# Shaping a minibinder against a Mycobacteroides franklinii DUF3558 protein

A phenylalanine sits on a strand of the DUF3558 domain-containing protein from Mycobacteroides franklinii, in a site where hydrophobic and polar strand residues meet loops rich in methionine, leucine and lysine. This protein is our target, and the binder is a three-helix miniprotein of 69 residues. Every structure and every shift in binding described here is computed, and none has been checked by measurement.

Target sequence: MPAPHPPPDEHSDGTPFEPCTAFTAEELRGWGVDPSTVDDMSVEMHNLIRGCAWWQTNESWSLTINVLNASVERYLRPDKLLKLQEPVTVGGLSGAVNSSSGRQIHCDIVLPSRKAVVFFSVRVTSGREGALLVPDACNKAVDVATAVAGRLPQ

Starting binder: MSPELEKELDELEDEAARMEDNNFSDPEEFERFKKRFEKFIDRVFAEDASDFDDMQPLIHFVRRAALYR

Structure prediction before any mutation:
């Protein structure tokens, strides 16, 4: 039984949901990313975040889906790194929308899963061309989160 | 968390905010920040791992920054 990633540790083991194996190539392409660009985004420092990232073909924007043991409420408290921070309901779940660069450029949709949260993050990494390919990062993040919400264990 | 670590956390958050606002235009600055953040994490865990929740915004910042090409 191959595990495609290190097993979760105490920072991300609050849900069995595994973003890196949850999606087919067809689903990822349907969201606009290239499945072959998958990158395991474990933070080298103590393996604190579990999840994967994928890029659009020209790398103009990326989708990251990751897990962290935290609550949605934590992501509704004031934060100097965020320019947007609001409650949201996605797929029947009470979550948060967070952005550090404005909703068009970067957006996290944060949804609960048992004792963890799952982030659906979109970030535009190129100027005008990237913005034309995903003109509103929050809209893309909401679309992906909506498609996935029913699969998040509660 | 000690007052010294709380002050350093605040400074790291200020640096992170500035780097994100300038779209990571100085890659050497981010590499220096990453080394400093790694040492900070080691110090926090040496004192008390229960402070993990306070570090989550910076952990997410580092993750986002690692995706820049």
């Amino acid at each position: 039984m191959p595990a495609p990633h290190p097993p979760p540790d105490e920072h991300s083991d609050g849900t069995p949901f595994e973003p890196c194996t949850a999606f087919t190539a067809e689903e990822l392409r349907g969201w606009g990313v290239d499945p072959s660009t998958v990158d395991d985004m474990s933070v080298e420092m103590h393996n604190l975040i579990r999840g994967c990232a994928w890029w659009q073909t020209n790398e103009s924007w990326s989708l990251t889906i990751n897990v962290l043991n935290a609550s949605v409420e934590r992501y509704l408290r004031p934060d100097k790194l965020l320019k947007l921070q609001e409650p949201v309901t996605v797929g029947g779940l009470s979550g948060a929308v967070n952005s550090s660069s404005g909703r068009q450029i970067h957006c996290d949709i944060v949804l609960p899963s048992r004792k963890a949260v799952v982030f659906f993050s979109v970030r535009v990494t190129s100027g005008r061309e990237g913005a034309l390919l995903v003109p509103d990062a929050c809209n893309k993040a909401v679309d992906v989160a909506t498609a996935v919400a029913g699969r998040l264990p509660q | 968390m000690s007052p010294e670590l709380e002050k350093e956390l605040d400074e790291l958050e200020d640096e992170a905010a500035r780097m994100e606002d300038n779209n990571f235009s100085d890659p050497e600055e981010f590499e220096r920040f990453k080394k400093r953040f790694e040492k900070f994490i080691d110090r926090v865990f040496a004192e008390d791992a229960s402070d993990f929740d306070d570090m989550q915004p910076l952990i997410h910042f580092v993750r986002r920054a690692a995706l820049y090409r």

Target residues are always labelled as such, and all others belong to the binder. At the start, H60 in helix 3 rests against that phenylalanine, target F119. Helix 2 lies by target H46 and L48, while D10 and D14 in helix 1 pair with target K80. Each design is made from, and compared with, the best one so far, called the baseline.

## 1. I41V, D53H and R63N

For this variant, we'd expect binding on par with the baseline's. In helix 2, residue 41 shifts from target H46 to L48. In helix 3, H53 trades a salt bridge with target R74 for a hydrogen bond to the backbone of target N69, while N63 keeps target I49 and adds target M45. Gains and losses may cancel, and the baseline stays.

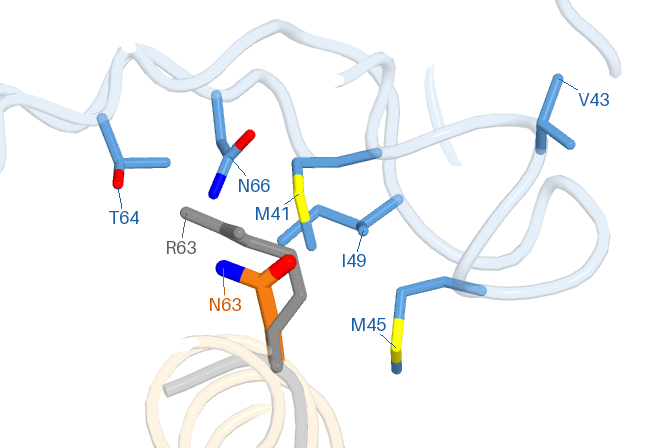
R63N, with the old side chain in gray, the new one in orange, and target residues including M45, I49 and N66 in blue. Here and below, any dashes link polar atoms that lie close in one sampled model; the description keeps to bonds found in a majority of the models.

## 2. F45P and R63D

Against the target, these substitutions make for a binder of about the same predicted strength. Proline in helix 2 gives up the ring's packing against target H11 and L48. D63 stays against target I49 and hydrogen-bonds to target N66, which may compensate. Neither substitution is kept.

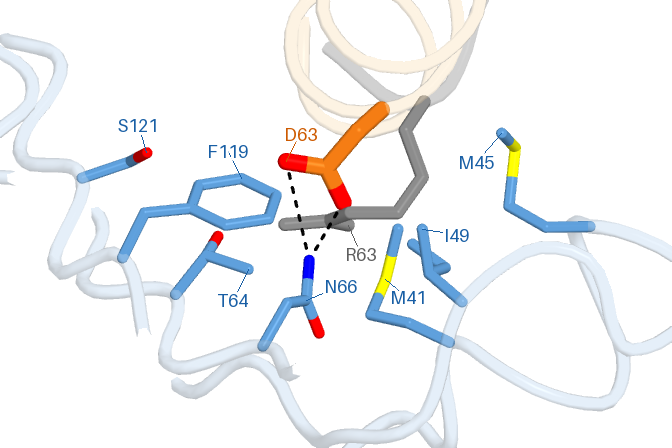
R63D near target I49, T64 and N66.

## 3. F52L, R63E and L67A

Carrying these substitutions, the binder is predicted to bind like the baseline, which stays. Loop residue 52 loses its firm contact with target H11 and L68. E63 hydrogen-bonds to target N66 and S121, but nearby target D108 probably repels it. Late in helix 3, A67 leaves target M41 and meets target W55, partly through a backbone hydrogen bond.

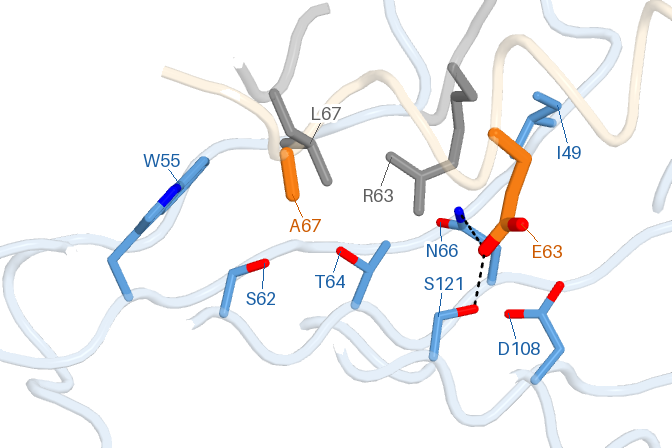
R63E and L67A with target W55, N66, D108 and S121.

## 4. E38H, D53E and H60I

This variant's modelled grip on the target is tighter than before. In helix 2, H38 packs against and hydrogen-bonds to target H46, where glutamate had no steady partner. The longer E53 moves its salt bridge from target R74 to R77. I60 keeps target F119 and exchanges target Y75 for L68, neighbours that plausibly suit a nonpolar side chain. The credit cannot be divided, and all three substitutions enter the baseline.

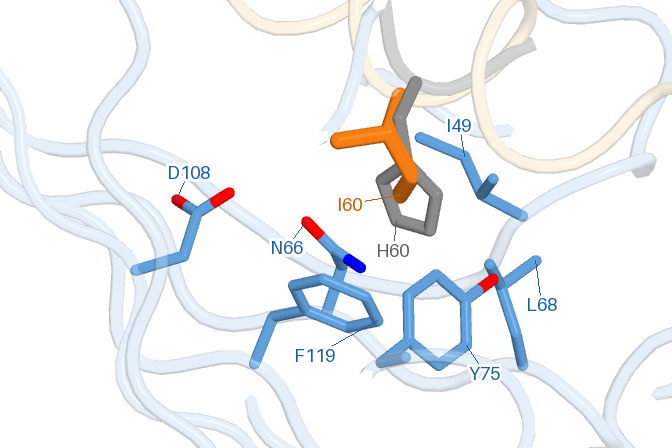
H60I among target L68, Y75 and F119.

## 5. H38K and Y68F

For this pair, we'd expect binding to match the baseline's. K38 loses the hydrogen bond to target H46. At the end of helix 3, F68 only grazes target R123, whereas tyrosine lay against target R123 and S126. The lost contacts appear to matter little here, and the baseline stays.

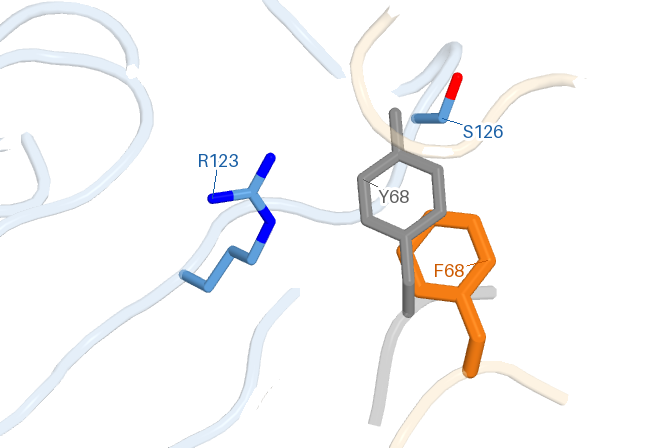
Y68F beside target R123 and S126.

## 6. D54E, I60Y and R63Q

Against the target, these helix 3 substitutions make for a worse predicted binder. E54 gains salt bridges with target R74 and R77, and Y60 spreads over target I49, N66, D108 and F119. However, the baseline's R63 lies along target M41, M45, I49 and T64, and glutamine retains only target M45. That loss may outweigh the gains, and the design is set aside.

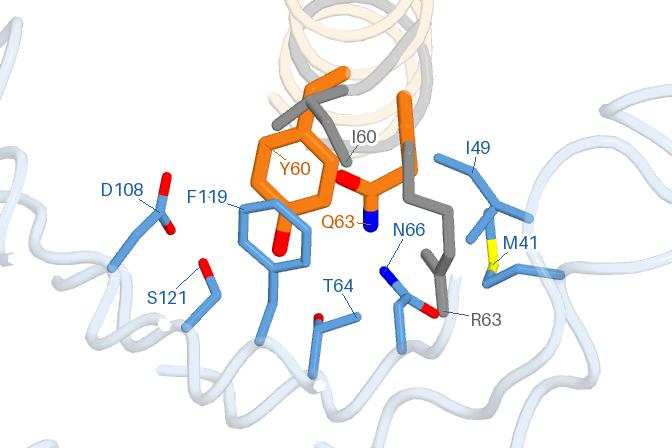
R63Q and I60Y with target M41, I49, N66 and F119.

## 7. F45I, I60Y and R63Q

Carrying this set, the binder is predicted to bind worse than the baseline. I45 loses hold of target L48, although Y60 hydrogen-bonds to target D108 and S121, and Q63 to target N66. Designs 6 and 7 share I60Y and R63Q, which casts suspicion on the pair without separating its members. Nothing is kept.

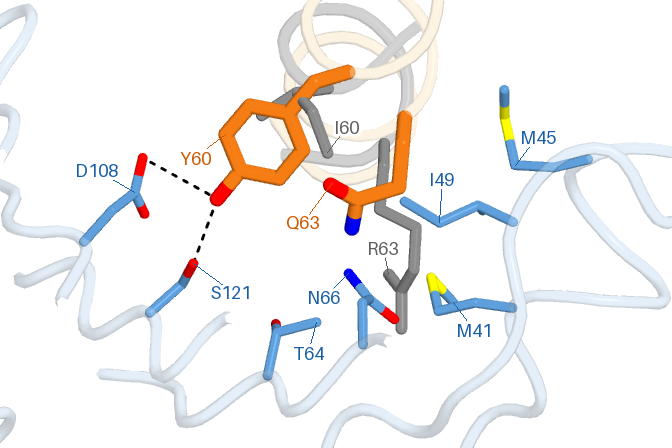
R63Q and I60Y with target M45, N66, D108 and S121.

## 8. H38E, E53D and L67A

This variant's computed grip is no tighter or looser than before, so the baseline holds. E38 gives up the hydrogen bond to target H46, while D53 pairs with target R74 and R77. A67 exchanges packing against target A53 and W55 for a backbone hydrogen bond to the latter. Either acid seems to serve at 53, and alanine again seems tolerated at 67.

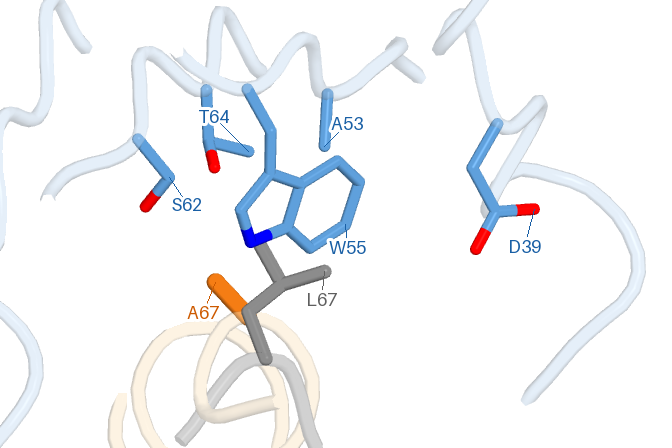
L67A near target A53 and W55.

## 9. E13V, V62S and A65W

For this variant, we'd expect weaker binding than the baseline's. V13 in helix 1 removes a negative charge near target D79, and W65 in helix 3 reaches target S101 and R123. However, polar S62 largely loses valine's contact with target M45, and the salt bridge from D10 to target K80 disappears. These losses may dominate, and the design is dropped.

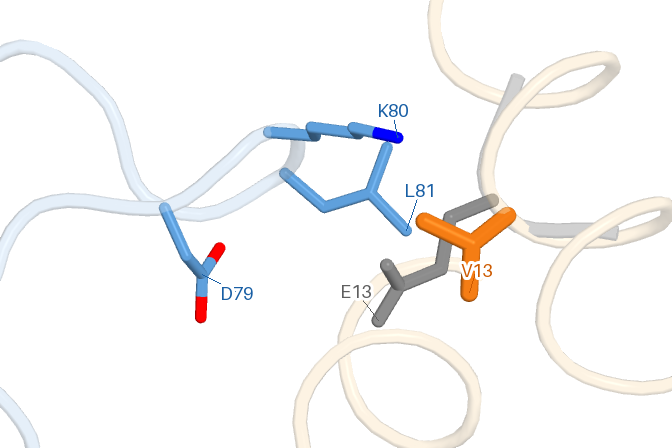
E13V beside target D79, K80 and L81.

## 10. R64Q and Y68F

Against the target, this pair is predicted to make a better binder. In helix 3, R64 held a positive charge close to target R123. Neutral glutamine removes it and hydrogen-bonds to target H106, D108 and S121, while F68 settles against target R123 and T125. Since design 5 included Y68F without improving, R64Q is the likelier cause, though it is never tested alone. Both join the baseline.

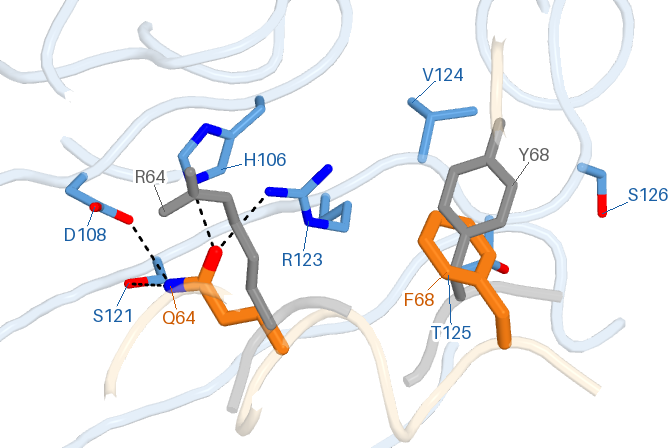
R64Q and Y68F with target H106, D108, S121, R123 and T125.

## 11. A17L, V62W and L67I

Carrying these substitutions, the binder is expected to bind worse than the baseline. L17 in helix 1 reaches target K80 and L81, and W62 covers target E44 and M45. I67 keeps target W55 but shifts from target A53 toward target S62, R123 and T125. R63 loses target M45, yet the contacts do not clearly explain the decline. The baseline stays.

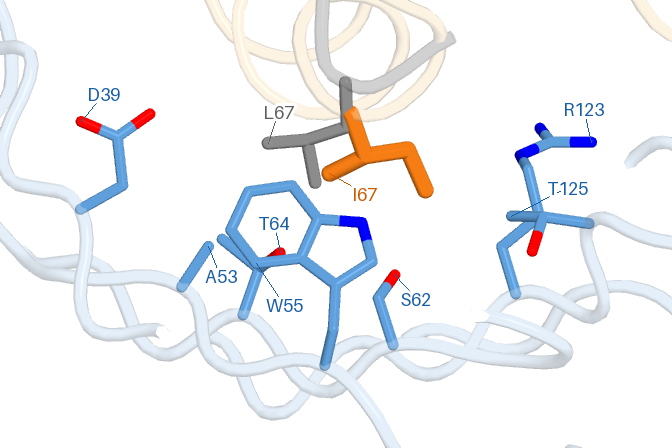
L67I among target A53, W55, S62 and R123.

## 12. Q56L, I59V and I60Y

This variant's predicted grip is tighter than before, and these helix 3 substitutions all enter the baseline. L56 trades hydrogen bonds with target N69 and Y75 for a hydrophobic seat between target L48 and L68. V59 still meets target L48 and I49. Y60 lies against target I49, L68 and F119 while hydrogen-bonding to target T64, N66 and S121.

A ring tipped with a hydroxyl plausibly suits this mixed surface. Unlike in designs 6 and 7, it now has L56, V59, R63 and Q64 around it, so its value may depend on its neighbours.

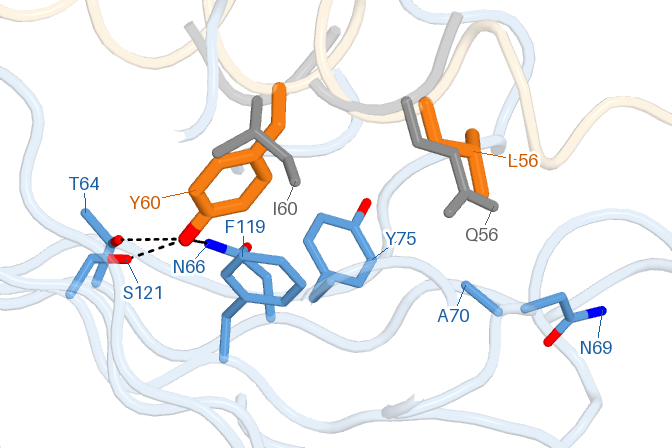
I60Y and Q56L with target T64, N66, Y75, F119 and S121.

## 13. E20R, D54E and R63Q

For this variant, we'd expect binding to fall below the baseline's. In helix 1, R20 loses glutamate's hydrogen bond to target S100 and, despite bonding to the target backbone, brings a like charge near target K83. Q63 swaps hydrogen bonds with the backbone of target D40 and M41 for bonding to target N66. E54 preserves the existing salt bridges, making the other substitutions likelier causes. None is kept.

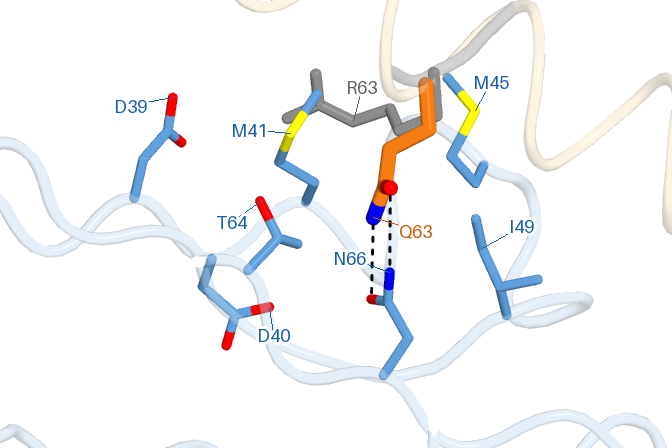
R63Q near target D40, M41 and N66.

## 14. D10S and D54E

Against the target, this pair leaves predicted binding about unchanged. S10 replaces the salt bridge to target K80 with a hydrogen bond, and E54 pairs with target R74 and R77 just as aspartate does. Each position keeps its partners, which probably explains the tolerance. The baseline stays.

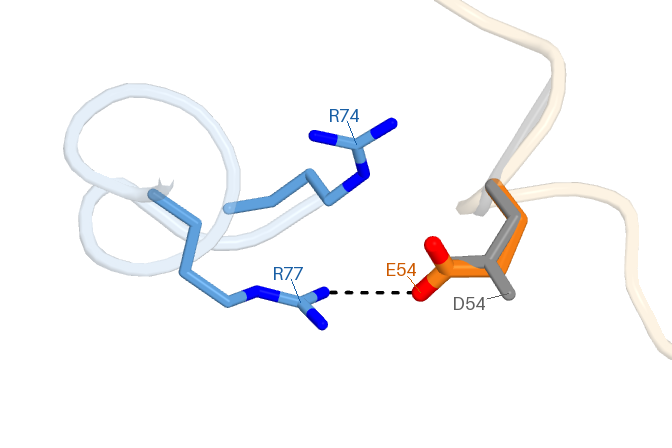
D54E beside target R74 and R77.

## 15. F45R, L58F and Y60K

Carrying this set, the binder is predicted to bind far worse than the baseline. K60 still hydrogen-bonds to target N66 and S121 but loses target I49, T64 and L68, and a charge may be costly in such hydrophobic company. R45 gains hydrogen bonds to target H11 and H46 but leaves target L48. F58 in helix 3 meets target L81 as leucine did. The design is dropped.

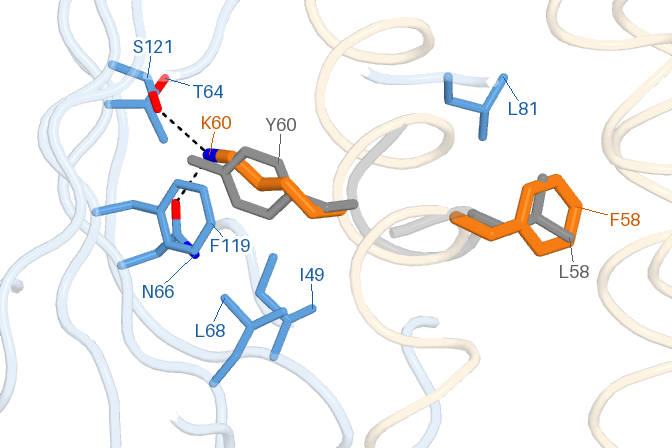
Y60K and L58F with target I49, N66, L68, L81 and F119.

## 16. R63D and L67R

This variant's modelled grip is looser than before, so it is set aside. R67 gains a salt bridge with target D39, but the short D63 no longer bonds to the backbone of target D40 and M41, and Y60 loses its hydrogen bond to target T64. R63D was tolerated in design 2, perhaps because arginine had no such backbone bonds to lose then.

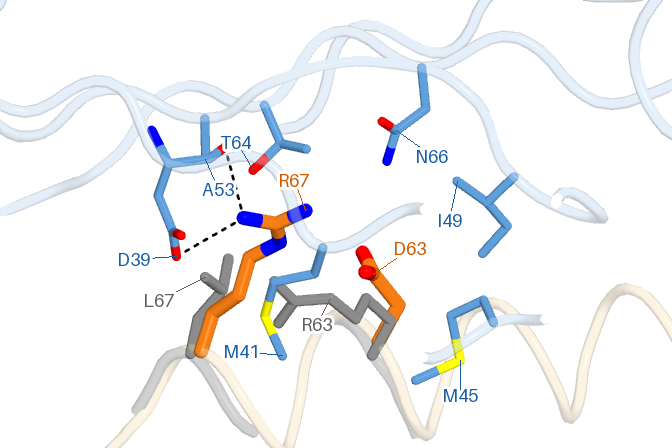
R63D and L67R with target D39, M41, A53 and T64.

## 17. A16E, L56Y and L58Q

For this variant, we'd expect far weaker binding than the baseline's, and no reliable bound arrangement emerges. Only the old contacts can guide us: A16 and L58 rest against target L81, and L56 against target L48 and L68. Polar replacements may spoil the first patch, and tyrosine may crowd the second. Nothing is kept.

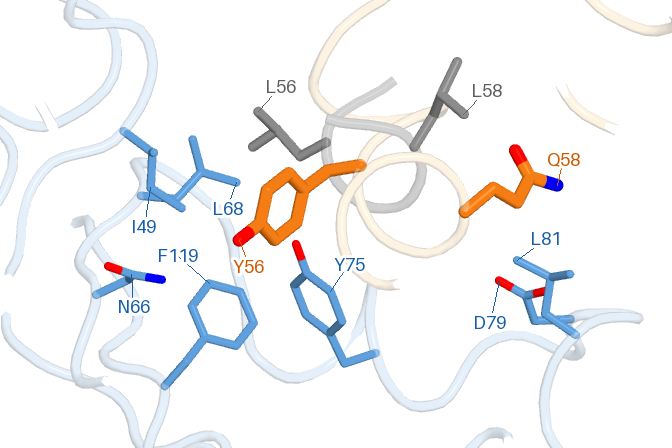
L56Y and L58Q with target L68, Y75 and L81.

## 18. I41H, V59M and L67Y

Against the target, these substitutions make for a far worse predicted binder. H41 keeps target H46, M59 adds target M45, and Y67 adds target D39 and W55. Elsewhere, E53 loses contacts with target A70 and S71. The larger side chains might shift helix 3, but the contacts do not account for so large a decline. The baseline stays.

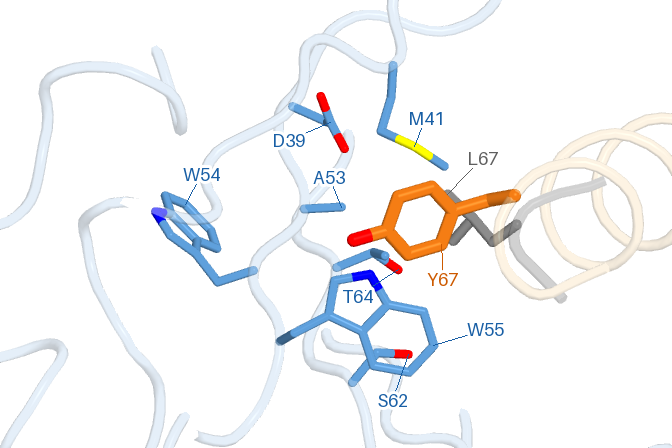
L67Y among target D39, M41, A53 and W55.

## 19. I41H, R63K and F68W

Carrying this set, the binder is expected to bind worse than the baseline. K63 preserves the charge but bonds to the backbone of target V43 instead of target D40 and M41. W68 exchanges target W55 for V124, while H41 adds target M45 and L48. Arginine's branched hydrogen-bonding tip may matter beyond its charge, although the other substitutions could be responsible. None is kept.

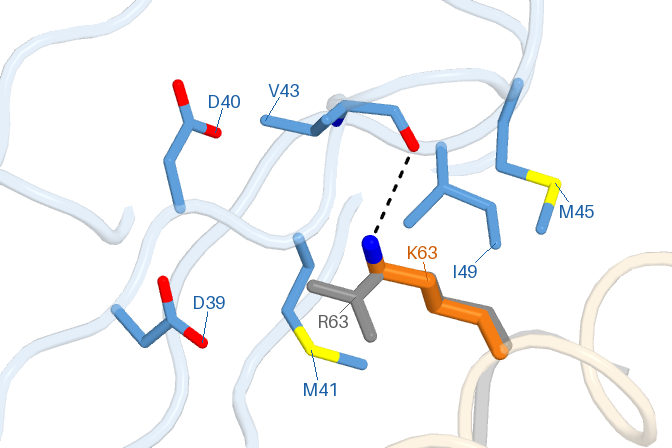
R63K near target D40, M41 and V43.

## What the target wants from a binder

The best overall is design 12, predicted to bind far better than the start. It carries E38H, D53E, Q56L, I59V, H60Y, R64Q and Y68F.

Final binder: MSPELEKELDELEDEAARMEDNNFSDPEEFERFKKRFHKFIDRVFAEDASDFEDMLPLVYFVRQAALFR

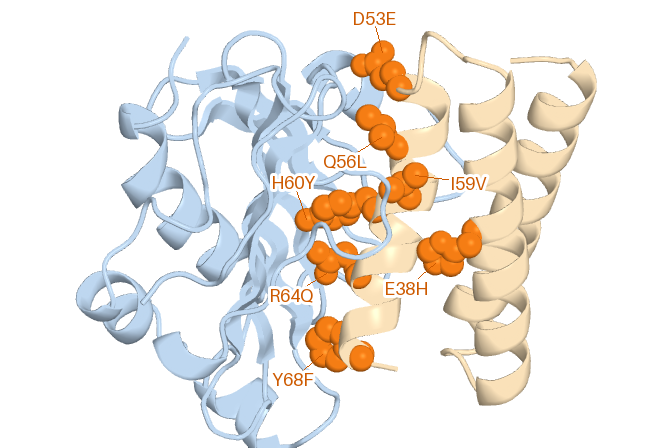
The final complex, with the target in pale blue, the binder in pale orange, and side chains that differ from the start as orange spheres.

Because substitutions come in groups, preferences at single positions are inferences. The predictions favor an interface carried by helix 3, with moderately sized aliphatic residues at 56 and 59 against target L48, I49 and L68. They favor tyrosine at 60, spanning target F119 and its polar neighbours, when accompanied by arginine at 63 to reach the target backbone and neutral glutamine at 64. V62, L67 and F68 extend the hydrophobic face over target M45, M41 and W55.

Around this core, the favored design has acids at 53 and 54 facing target R74 and R77, polar or acidic partners for target K80 at 10 and 14, nonpolar residues at 16 and 58 against target L81, and F45 by target L48.

Once this interface is in place, the predictions disfavor designs that replace R63, put lysine at 60, make 16 and 58 polar, or add bulk at 56, 59, 62 or 67. Positive charge near target K83 or R123 also accompanies weaker predicted binding. Extra contacts alone are a poor guide, since several designs gain them and still fare worse.